# Reading a minibinder interface on ZipA

The target was cell division protein ZipA from Gammaproteobacteria.

Target sequence: MNSKGTLHFFCGKMAAGKSTKAAEIASEHNAILLSEDEWLKALYADEIKVFDDYLHYSARLKPLLVELVTDMLNRGVSVVMDFPANTLNQRNGFKALFSANNSPHILHYLDVDDELCIHQLKIRSAGLAEGAAFTTEAEFHLVNSYFQPPSEDEGYNMKVYRREST

Starting binder sequence: MKLSKEDLLEFAEKAENYLEYFVDSGFPSSIRFRLEDDDGNVFYFSFRQFLKLIKKIKELKKQ

Predicted starting complex, target first:
């Protein structure tokens, strides 16, 4: 009899610190970290020229990742997925990974105030080439108007990391 | 780039779907957003041009 691994996934606004938290959780739980950006970079860096290419290749990976992650969880291996989960639709895509085999899961919600996210985004953008990052608060608010904060009604086992500007 | 109201409405669904998967400063500066109208005309937008397009679409939807 094998206990199941835990699936960890993450949501939070731009520059909330999702990738840093994912690495931290993977280390703390001795879990395997899977990063969409690293996989796409390793497999398709020369193929992704326009945003549709990203969407195309991300969708192409999905069936294989479902099989791989489900197998890991069934074998008692915990998995941390640094993949998009900022909308209801995106989070629903993670349900298939843990529901069918009754694997435990944790949705990590980085609930960081907009002012802190904007501050961290500006620090990240310092010294970057034009067009590589956001340059205005208006751009941040426009993009994050599409963020759908998770709610208890969604039914996930959620851990909330709240950071306020004061 | 100047687009008609009709062009903006044709692009609305696809353009808003892009934001569902948009990630922050991790994108290469060379990545573009490609939109095609029903006549087969292809338009390429920089990141900032794309955000201006989204803003115009949202303004039209308020009317």

Every structure and binding effect described here was predicted by computer, not measured.

## 1. Mutant S25F+R32Y

The predicted outcome for S25F+R32Y, compared with the starting design, was a wash, so the start remained the incumbent. The binder's loop residue Ser25 had grazed target Arg124, and Phe25 found no steady partner. Tyr32, also in a loop, kept the backbone hydrogen bond to target Phe51 but lost that to Lys49. Binder Asp24 gained a hydrogen bond to the target's Asn86 backbone, while binder Phe27 left target Phe51.

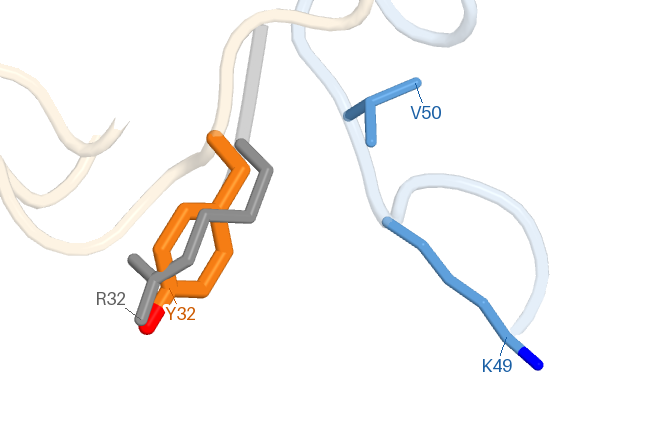
R32Y is shown near target Lys49 and Val50, with the old side chain gray, the new one orange and target residues blue. Throughout, dashed lines are the polar contacts of just the one model drawn; the text follows the consensus of the predictions, so the two can differ.

## 2. Mutant L19M+P28Q

With L19M+P28Q swapped in, the design became a stronger predicted binder and the new incumbent. In the binder's first helix, Leu19 had rested against target Tyr146, and the longer, more flexible Met19 reached Val143 as well. Loop position 28 had no steady target contact as either proline or glutamine. Binder Phe27 and Arg48 stopped leaning on target Phe51 and Thr135, respectively. Wider hydrophobic coverage by methionine may have helped, but so may the freer loop, and neither mutation was tried alone.

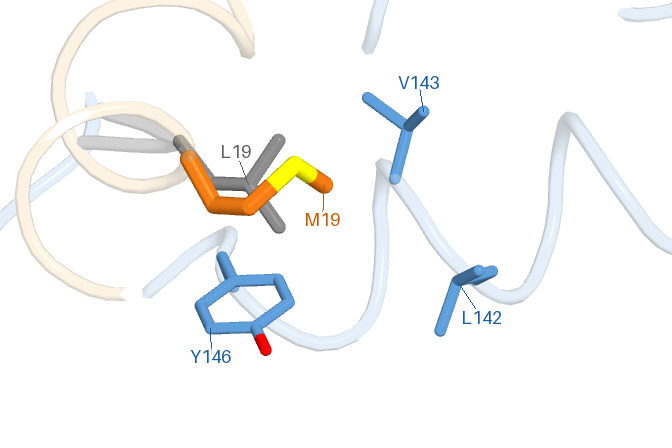
L19M is shown with target Leu142, Val143 and Tyr146.

## 3. Mutant Y18F

Under Y18F, predicted binding worsened, and the incumbent stayed. Binder Tyr18, in the first helix, had lain against target Phe51, Asp52 and Leu55. Without the hydroxyl, the ring touched only Phe51. New contacts from binder Phe27 to target Lys41, and from binder Ile31 to target Ile48 and Tyr54, evidently did not compensate.

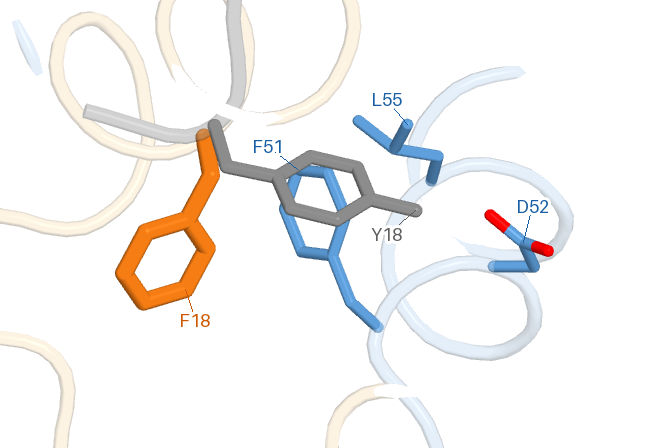
Y18F is shown with target Phe51, Asp52 and Leu55.

## 4. Mutant Y21N

For Y21N, the model expected binding to rise, and the mutation was carried forward. In the binder's first helix, the small, polar Asn21 touched target Phe51 and Leu55 just as tyrosine had. The gains lay elsewhere: binder Glu20 settled against target Tyr146, binder Lys58 hydrogen-bonded to that same tyrosine, and binder Phe27 met target Lys41. Removing a bulky ring may have let the binder seat itself more closely.

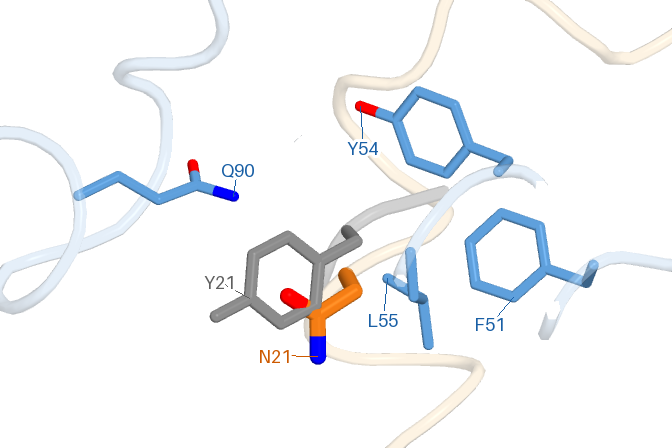
Y21N is shown with target Phe51, Tyr54, Leu55 and Gln90.

## 5. Mutant R32F

R32F was predicted to be affinity-neutral and was not kept. Both arginine and phenylalanine at this binder loop position made backbone hydrogen bonds with target Lys49 and Phe51. Such bonds need no particular side chain, which probably explains the tolerance.

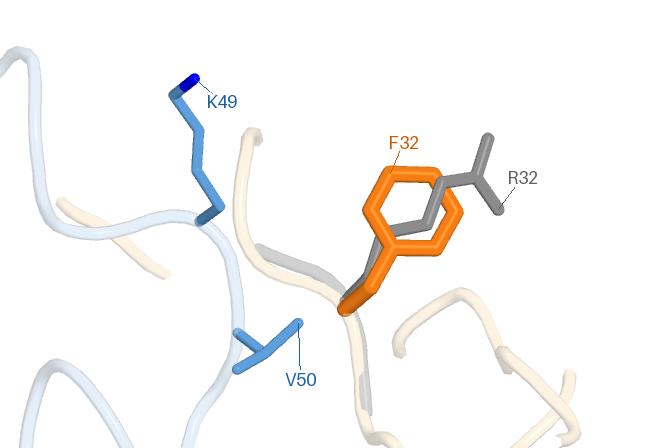
R32F is shown with target Lys49 and Val50.

## 6. Mutant E20Q

Against the incumbent, the computed outcome for E20Q was a large loss. Glu20, in the binder's first helix, had lain against target Tyr146, but the mutant could not be placed reliably on the target. Glutamine keeps nearly the same shape without the negative charge, so charge may have mattered, although the old contact did not reveal why.

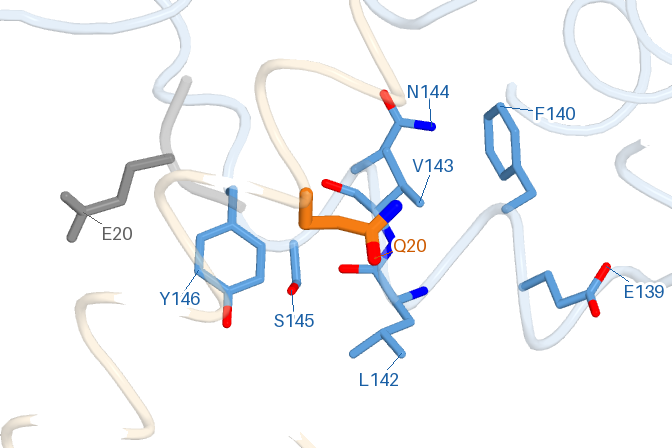
E20Q is overlaid on the earlier design's pose, near target Leu142, Val143 and Tyr146.

## 7. Mutant F33Y

Swapping in F33Y gave a stronger predicted binder, which became the incumbent. Either ring, on the binder's first strand, rested against target Phe51, and the added hydroxyl found no target partner. Binder Ser25 gained a hydrogen bond to target Asp37 and binder Ile31 reached target Ile48 and Tyr54, while binder Tyr18 left target Leu55. The benefit may therefore have been indirect, through a better-positioned neighbouring loop.

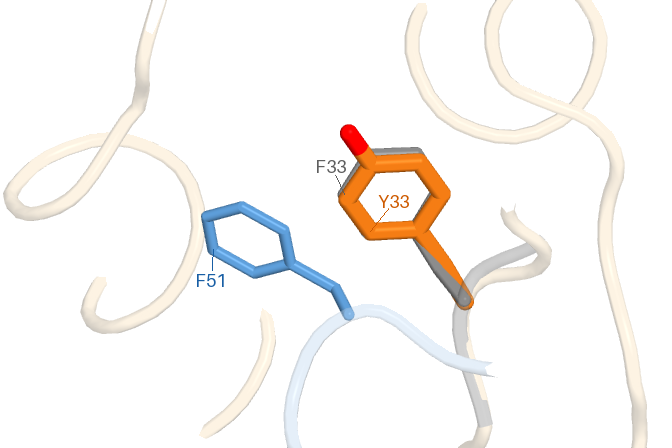
F33Y is shown with target Phe51.

## 8. Mutant E16F

With E16F, predicted binding worsened sharply, and the mutation was dropped. Binder Glu16, in the first helix, had both touched target Tyr146 and hydrogen-bonded to it. The mutant yielded no trustworthy model of the complex. A phenyl ring cannot replace that hydrogen bond, and its bulk may also have fitted poorly.

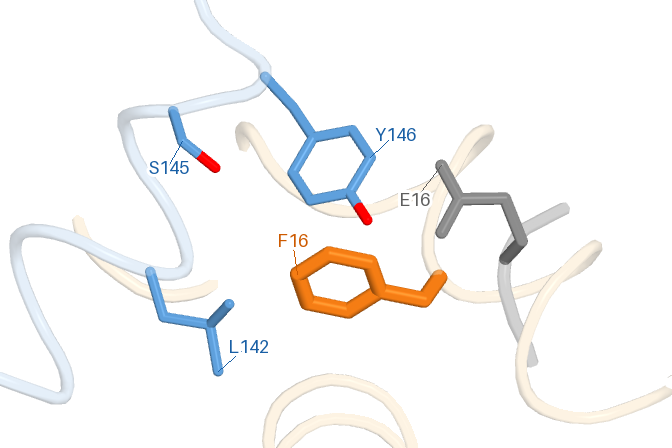
E16F is overlaid on the earlier design's pose, near target Leu142, Ser145 and Tyr146.

## 9. Mutant Y18F+F22L

For Y18F+F22L, the model expected binding to fall steeply, so the incumbent stood. Binder Tyr18 had been hydrogen-bonded to target Asp52, and the binder's loop residue Phe22 had bridged target Met14 and Val143. The mutant's placement was too uncertain to read. Losing the hydroxyl and shrinking a hydrophobic bridge could both have contributed.

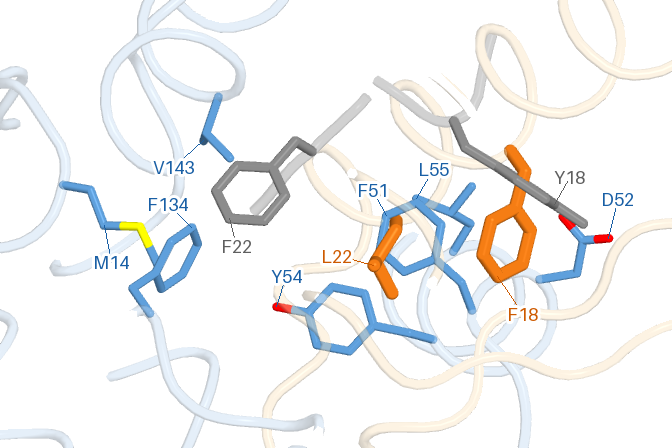
Y18F+F22L is overlaid on the earlier design's pose, near target Met14, Phe51, Asp52 and Val143.

## 10. Mutant Y18F

On the updated incumbent, Y18F alone was predicted to reduce affinity and was not kept. Binder Phe18 still touched target Phe51 and Asp52 and added Leu55, but it could not hydrogen-bond to Asp52. A ring with a polar tip seemed better suited to this partly greasy, partly acidic patch. The loss was milder than in mutant 9, suggesting that F22L had added to the damage there.

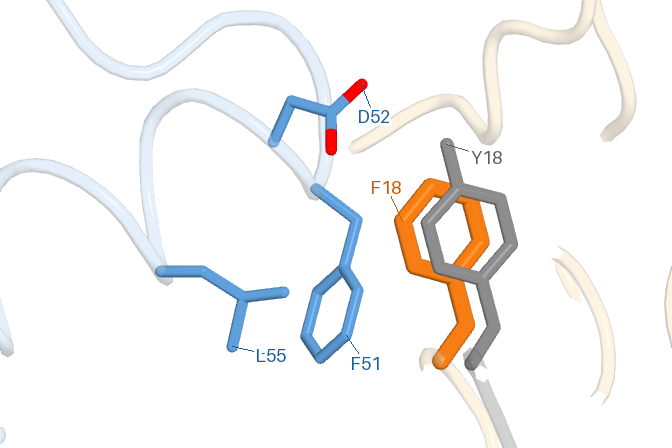
Y18F is shown with target Phe51, Asp52 and Leu55.

## 11. Mutant R48K

The modelled outcome for R48K was a draw with the incumbent, which kept its arginine. At this position in the binder's second helix, lysine reproduced the salt bridge with target Glu139, the hydrogen bond to Thr135 and the backbone hydrogen bond with Gly131. Either long, positively charged side chain apparently sufficed.

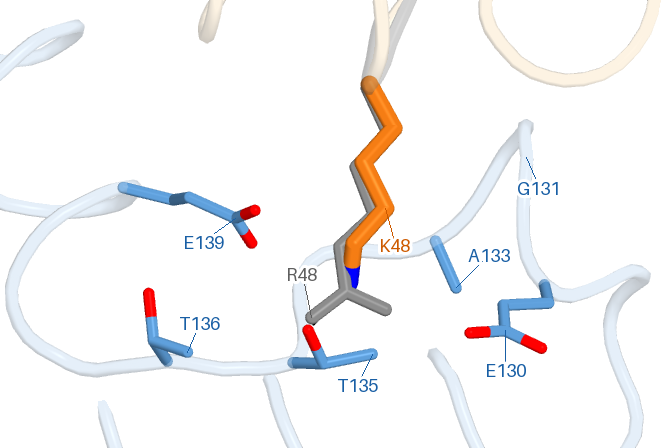
R48K is shown with target Gly131, Thr135 and Glu139.

## 12. Mutant Y33L

Once Y33L was swapped in, the design was a far weaker predicted binder, and the incumbent stayed. Binder Leu33 still met target Phe51, and binder Tyr18 regained target Leu55. However, the binder's loop lost its hold: Val23 left target Pro84, Asp24 lost its salt bridge with target Arg124, and Ser25 lost its hydrogen bond to target Asp37. The aromatic ring may have been bracing that loop in a way leucine could not.

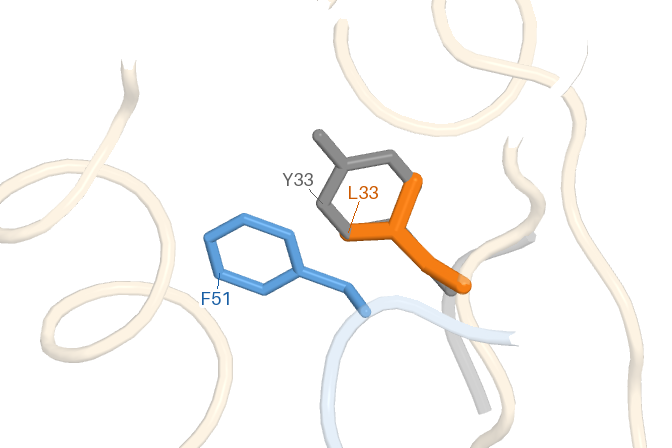
Y33L is shown with target Phe51.

## 13. Mutant Y18W

Under Y18W, computed binding declined, and tyrosine was retained. Binder Trp18 touched target Phe51 and Asp52 and still hydrogen-bonded to Asp52, so the contacts did not explain the loss. A hydrogen bond alone was evidently not enough, and tyrosine's size and geometry may also have counted.

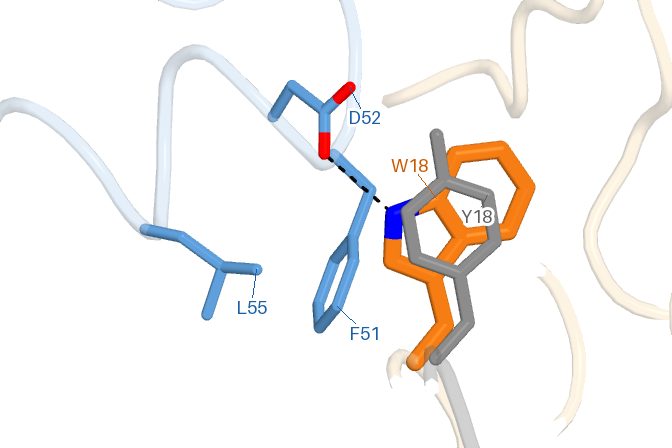
Y18W is shown with target Phe51, Asp52 and Leu55.

## 14. Mutant S46Q

For S46Q, the model expected a large drop in binding, and the mutation was discarded. Ser46, in a binder loop just before the second helix, had only brushed target Gly131, yet the mutant had no dependable docked arrangement. So light a contact explained little. Glutamine may have crowded the target's loop or disturbed the start of the binder's helix.

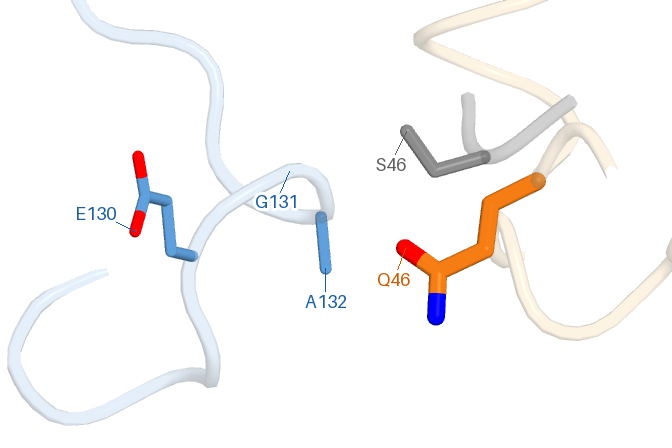
S46Q is overlaid on the earlier design's pose, near target Glu130, Gly131 and Ala132.

## 15. Mutant Y18F+G26P

Y18F+G26P was predicted to reduce affinity greatly, leaving the incumbent in place. Binder Phe18 again lost the hydrogen bond to target Asp52 while touching Leu55. In the binder's loop, Gly26 had made a backbone hydrogen bond to target Asp37, whereas proline, which lacks an amide hydrogen, merely rested there. Binder Ser25, Phe27 and Ile31 all left target Tyr54. Since Y18F alone had cost less, proline probably added harm by reshaping the loop.

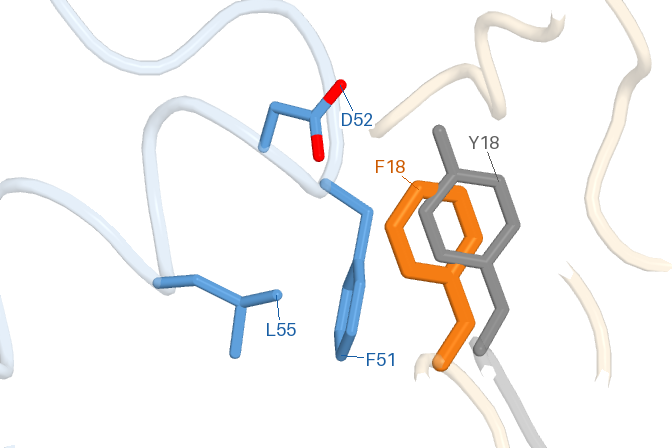
Y18F is shown with target Phe51, Asp52 and Leu55.

## 16. Mutant I31K

Relative to the incumbent, the predicted outcome for I31K was a loss, and it was not adopted. The binder's loop residue Ile31 had nestled among target Ile48, Val50, Phe51 and Tyr54. Lysine kept Ile48 and Val50 and hydrogen-bonded to the Ile48 backbone, but left both aromatic rings. Binder Tyr18 and Gly26 lost their hydrogen bonds to target Asp52 and Asp37, and binder Ser25 left target Tyr54. New contacts from binder Tyr18 and Gln28 did not make up for this. The hydrophobic patch seemed to prefer a branched, nonpolar side chain.

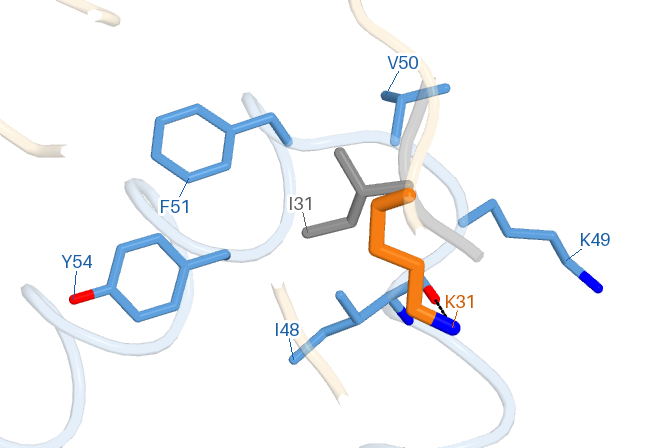
I31K is shown with target Ile48, Val50, Phe51 and Tyr54.

## 17. Mutant Y33V

With Y33V in place, the design ended up a much weaker predicted binder, and the incumbent held. The short Val33 on the binder's strand scarcely reached target Phe51. Binder Ser25 lost target Asp37 and Tyr54, and binder Arg32 lost its backbone bond to target Lys49. Binder Asp24 gained a salt bridge with target Lys18 and binder Tyr18 touched target Leu55, to little apparent benefit. As with leucine, removing the ring seemed to unsettle the loop.

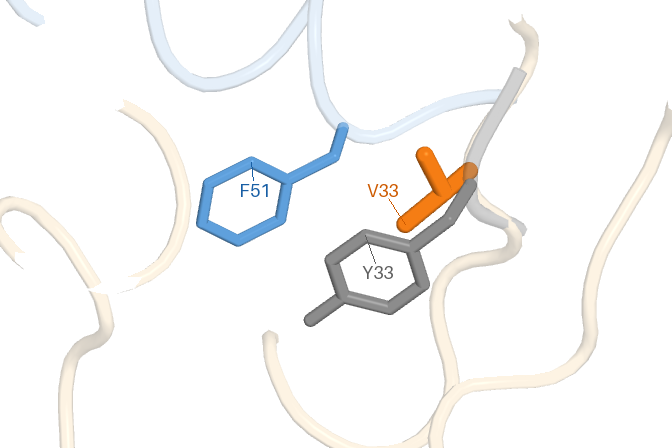
Y33V is shown with target Phe51.

## 18. Mutant R34Y+L51N

Under R34Y+L51N, predicted binding deteriorated badly, and neither mutation was kept. Arg34, on the binder's first strand, had only skimmed target Val50, while Leu51, in its second helix, had sat among target Phe134, Glu139, Leu142 and Val143. The mutant could not be docked with confidence. Placing polar asparagine in that largely hydrophobic site was the likelier cause, though the mutations were not separated.

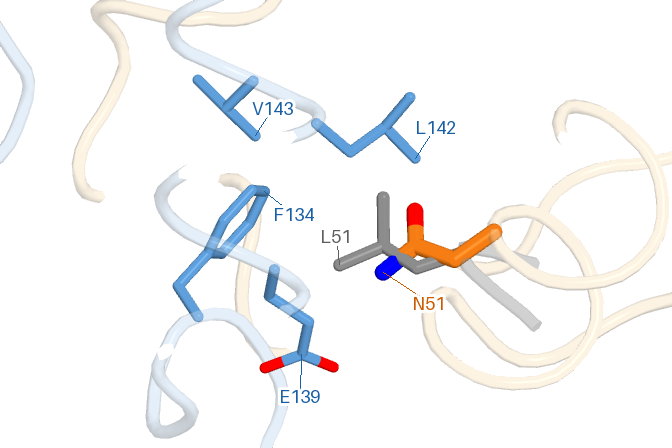
L51N is shown with target Phe134, Glu139, Leu142 and Val143.

## The final design

The best design carried L19M+Y21N+P28Q+F33Y. It was predicted to bind far better than the start, with a confidently modelled interface.

Final binder sequence: MKLSKEDLLEFAEKAENYMENFVDSGFQSSIRYRLEDDDGNVFYFSFRQFLKLIKKIKELKKQ

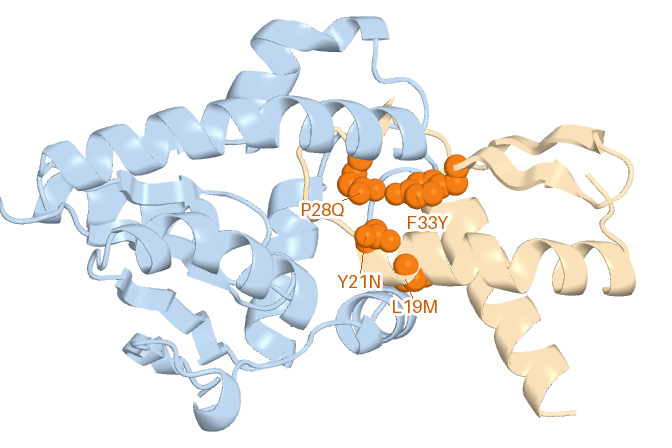
The whole final complex is shown with the target pale blue, the binder pale orange and the side chains that differ from the start as orange spheres.

## What ZipA wants from a binder

Around target Phe51, Asp52 and Tyr54, the predictions favored tyrosine at binder position 18 over phenylalanine or tryptophan, nonpolar isoleucine at 31, and an aromatic ring at 33, preferably tyrosine. Asparagine did better than tyrosine at 21. Position 32 worked through its backbone and tolerated a ring.

Along the target's surface from Phe134 to Tyr146, they favored glutamates at binder positions 16 and 20 and a positive charge at 48 facing target Glu139. Hydrophobic Met19, Phe22 and Leu51 from the binder covered this surface, although none was tested singly.

Between these patches, the predictions favored preserving the binder loop in which Asp24 paired with target Arg124 while Ser25 and Gly26 hydrogen-bonded to target Asp37. They argued against a ring at 16, lost charge at 20, lysine at 31, aliphatic side chains at 33 and glutamine at 46. On the weaker evidence of paired mutations, they also disfavored leucine at 22, proline at 26 and asparagine at 51.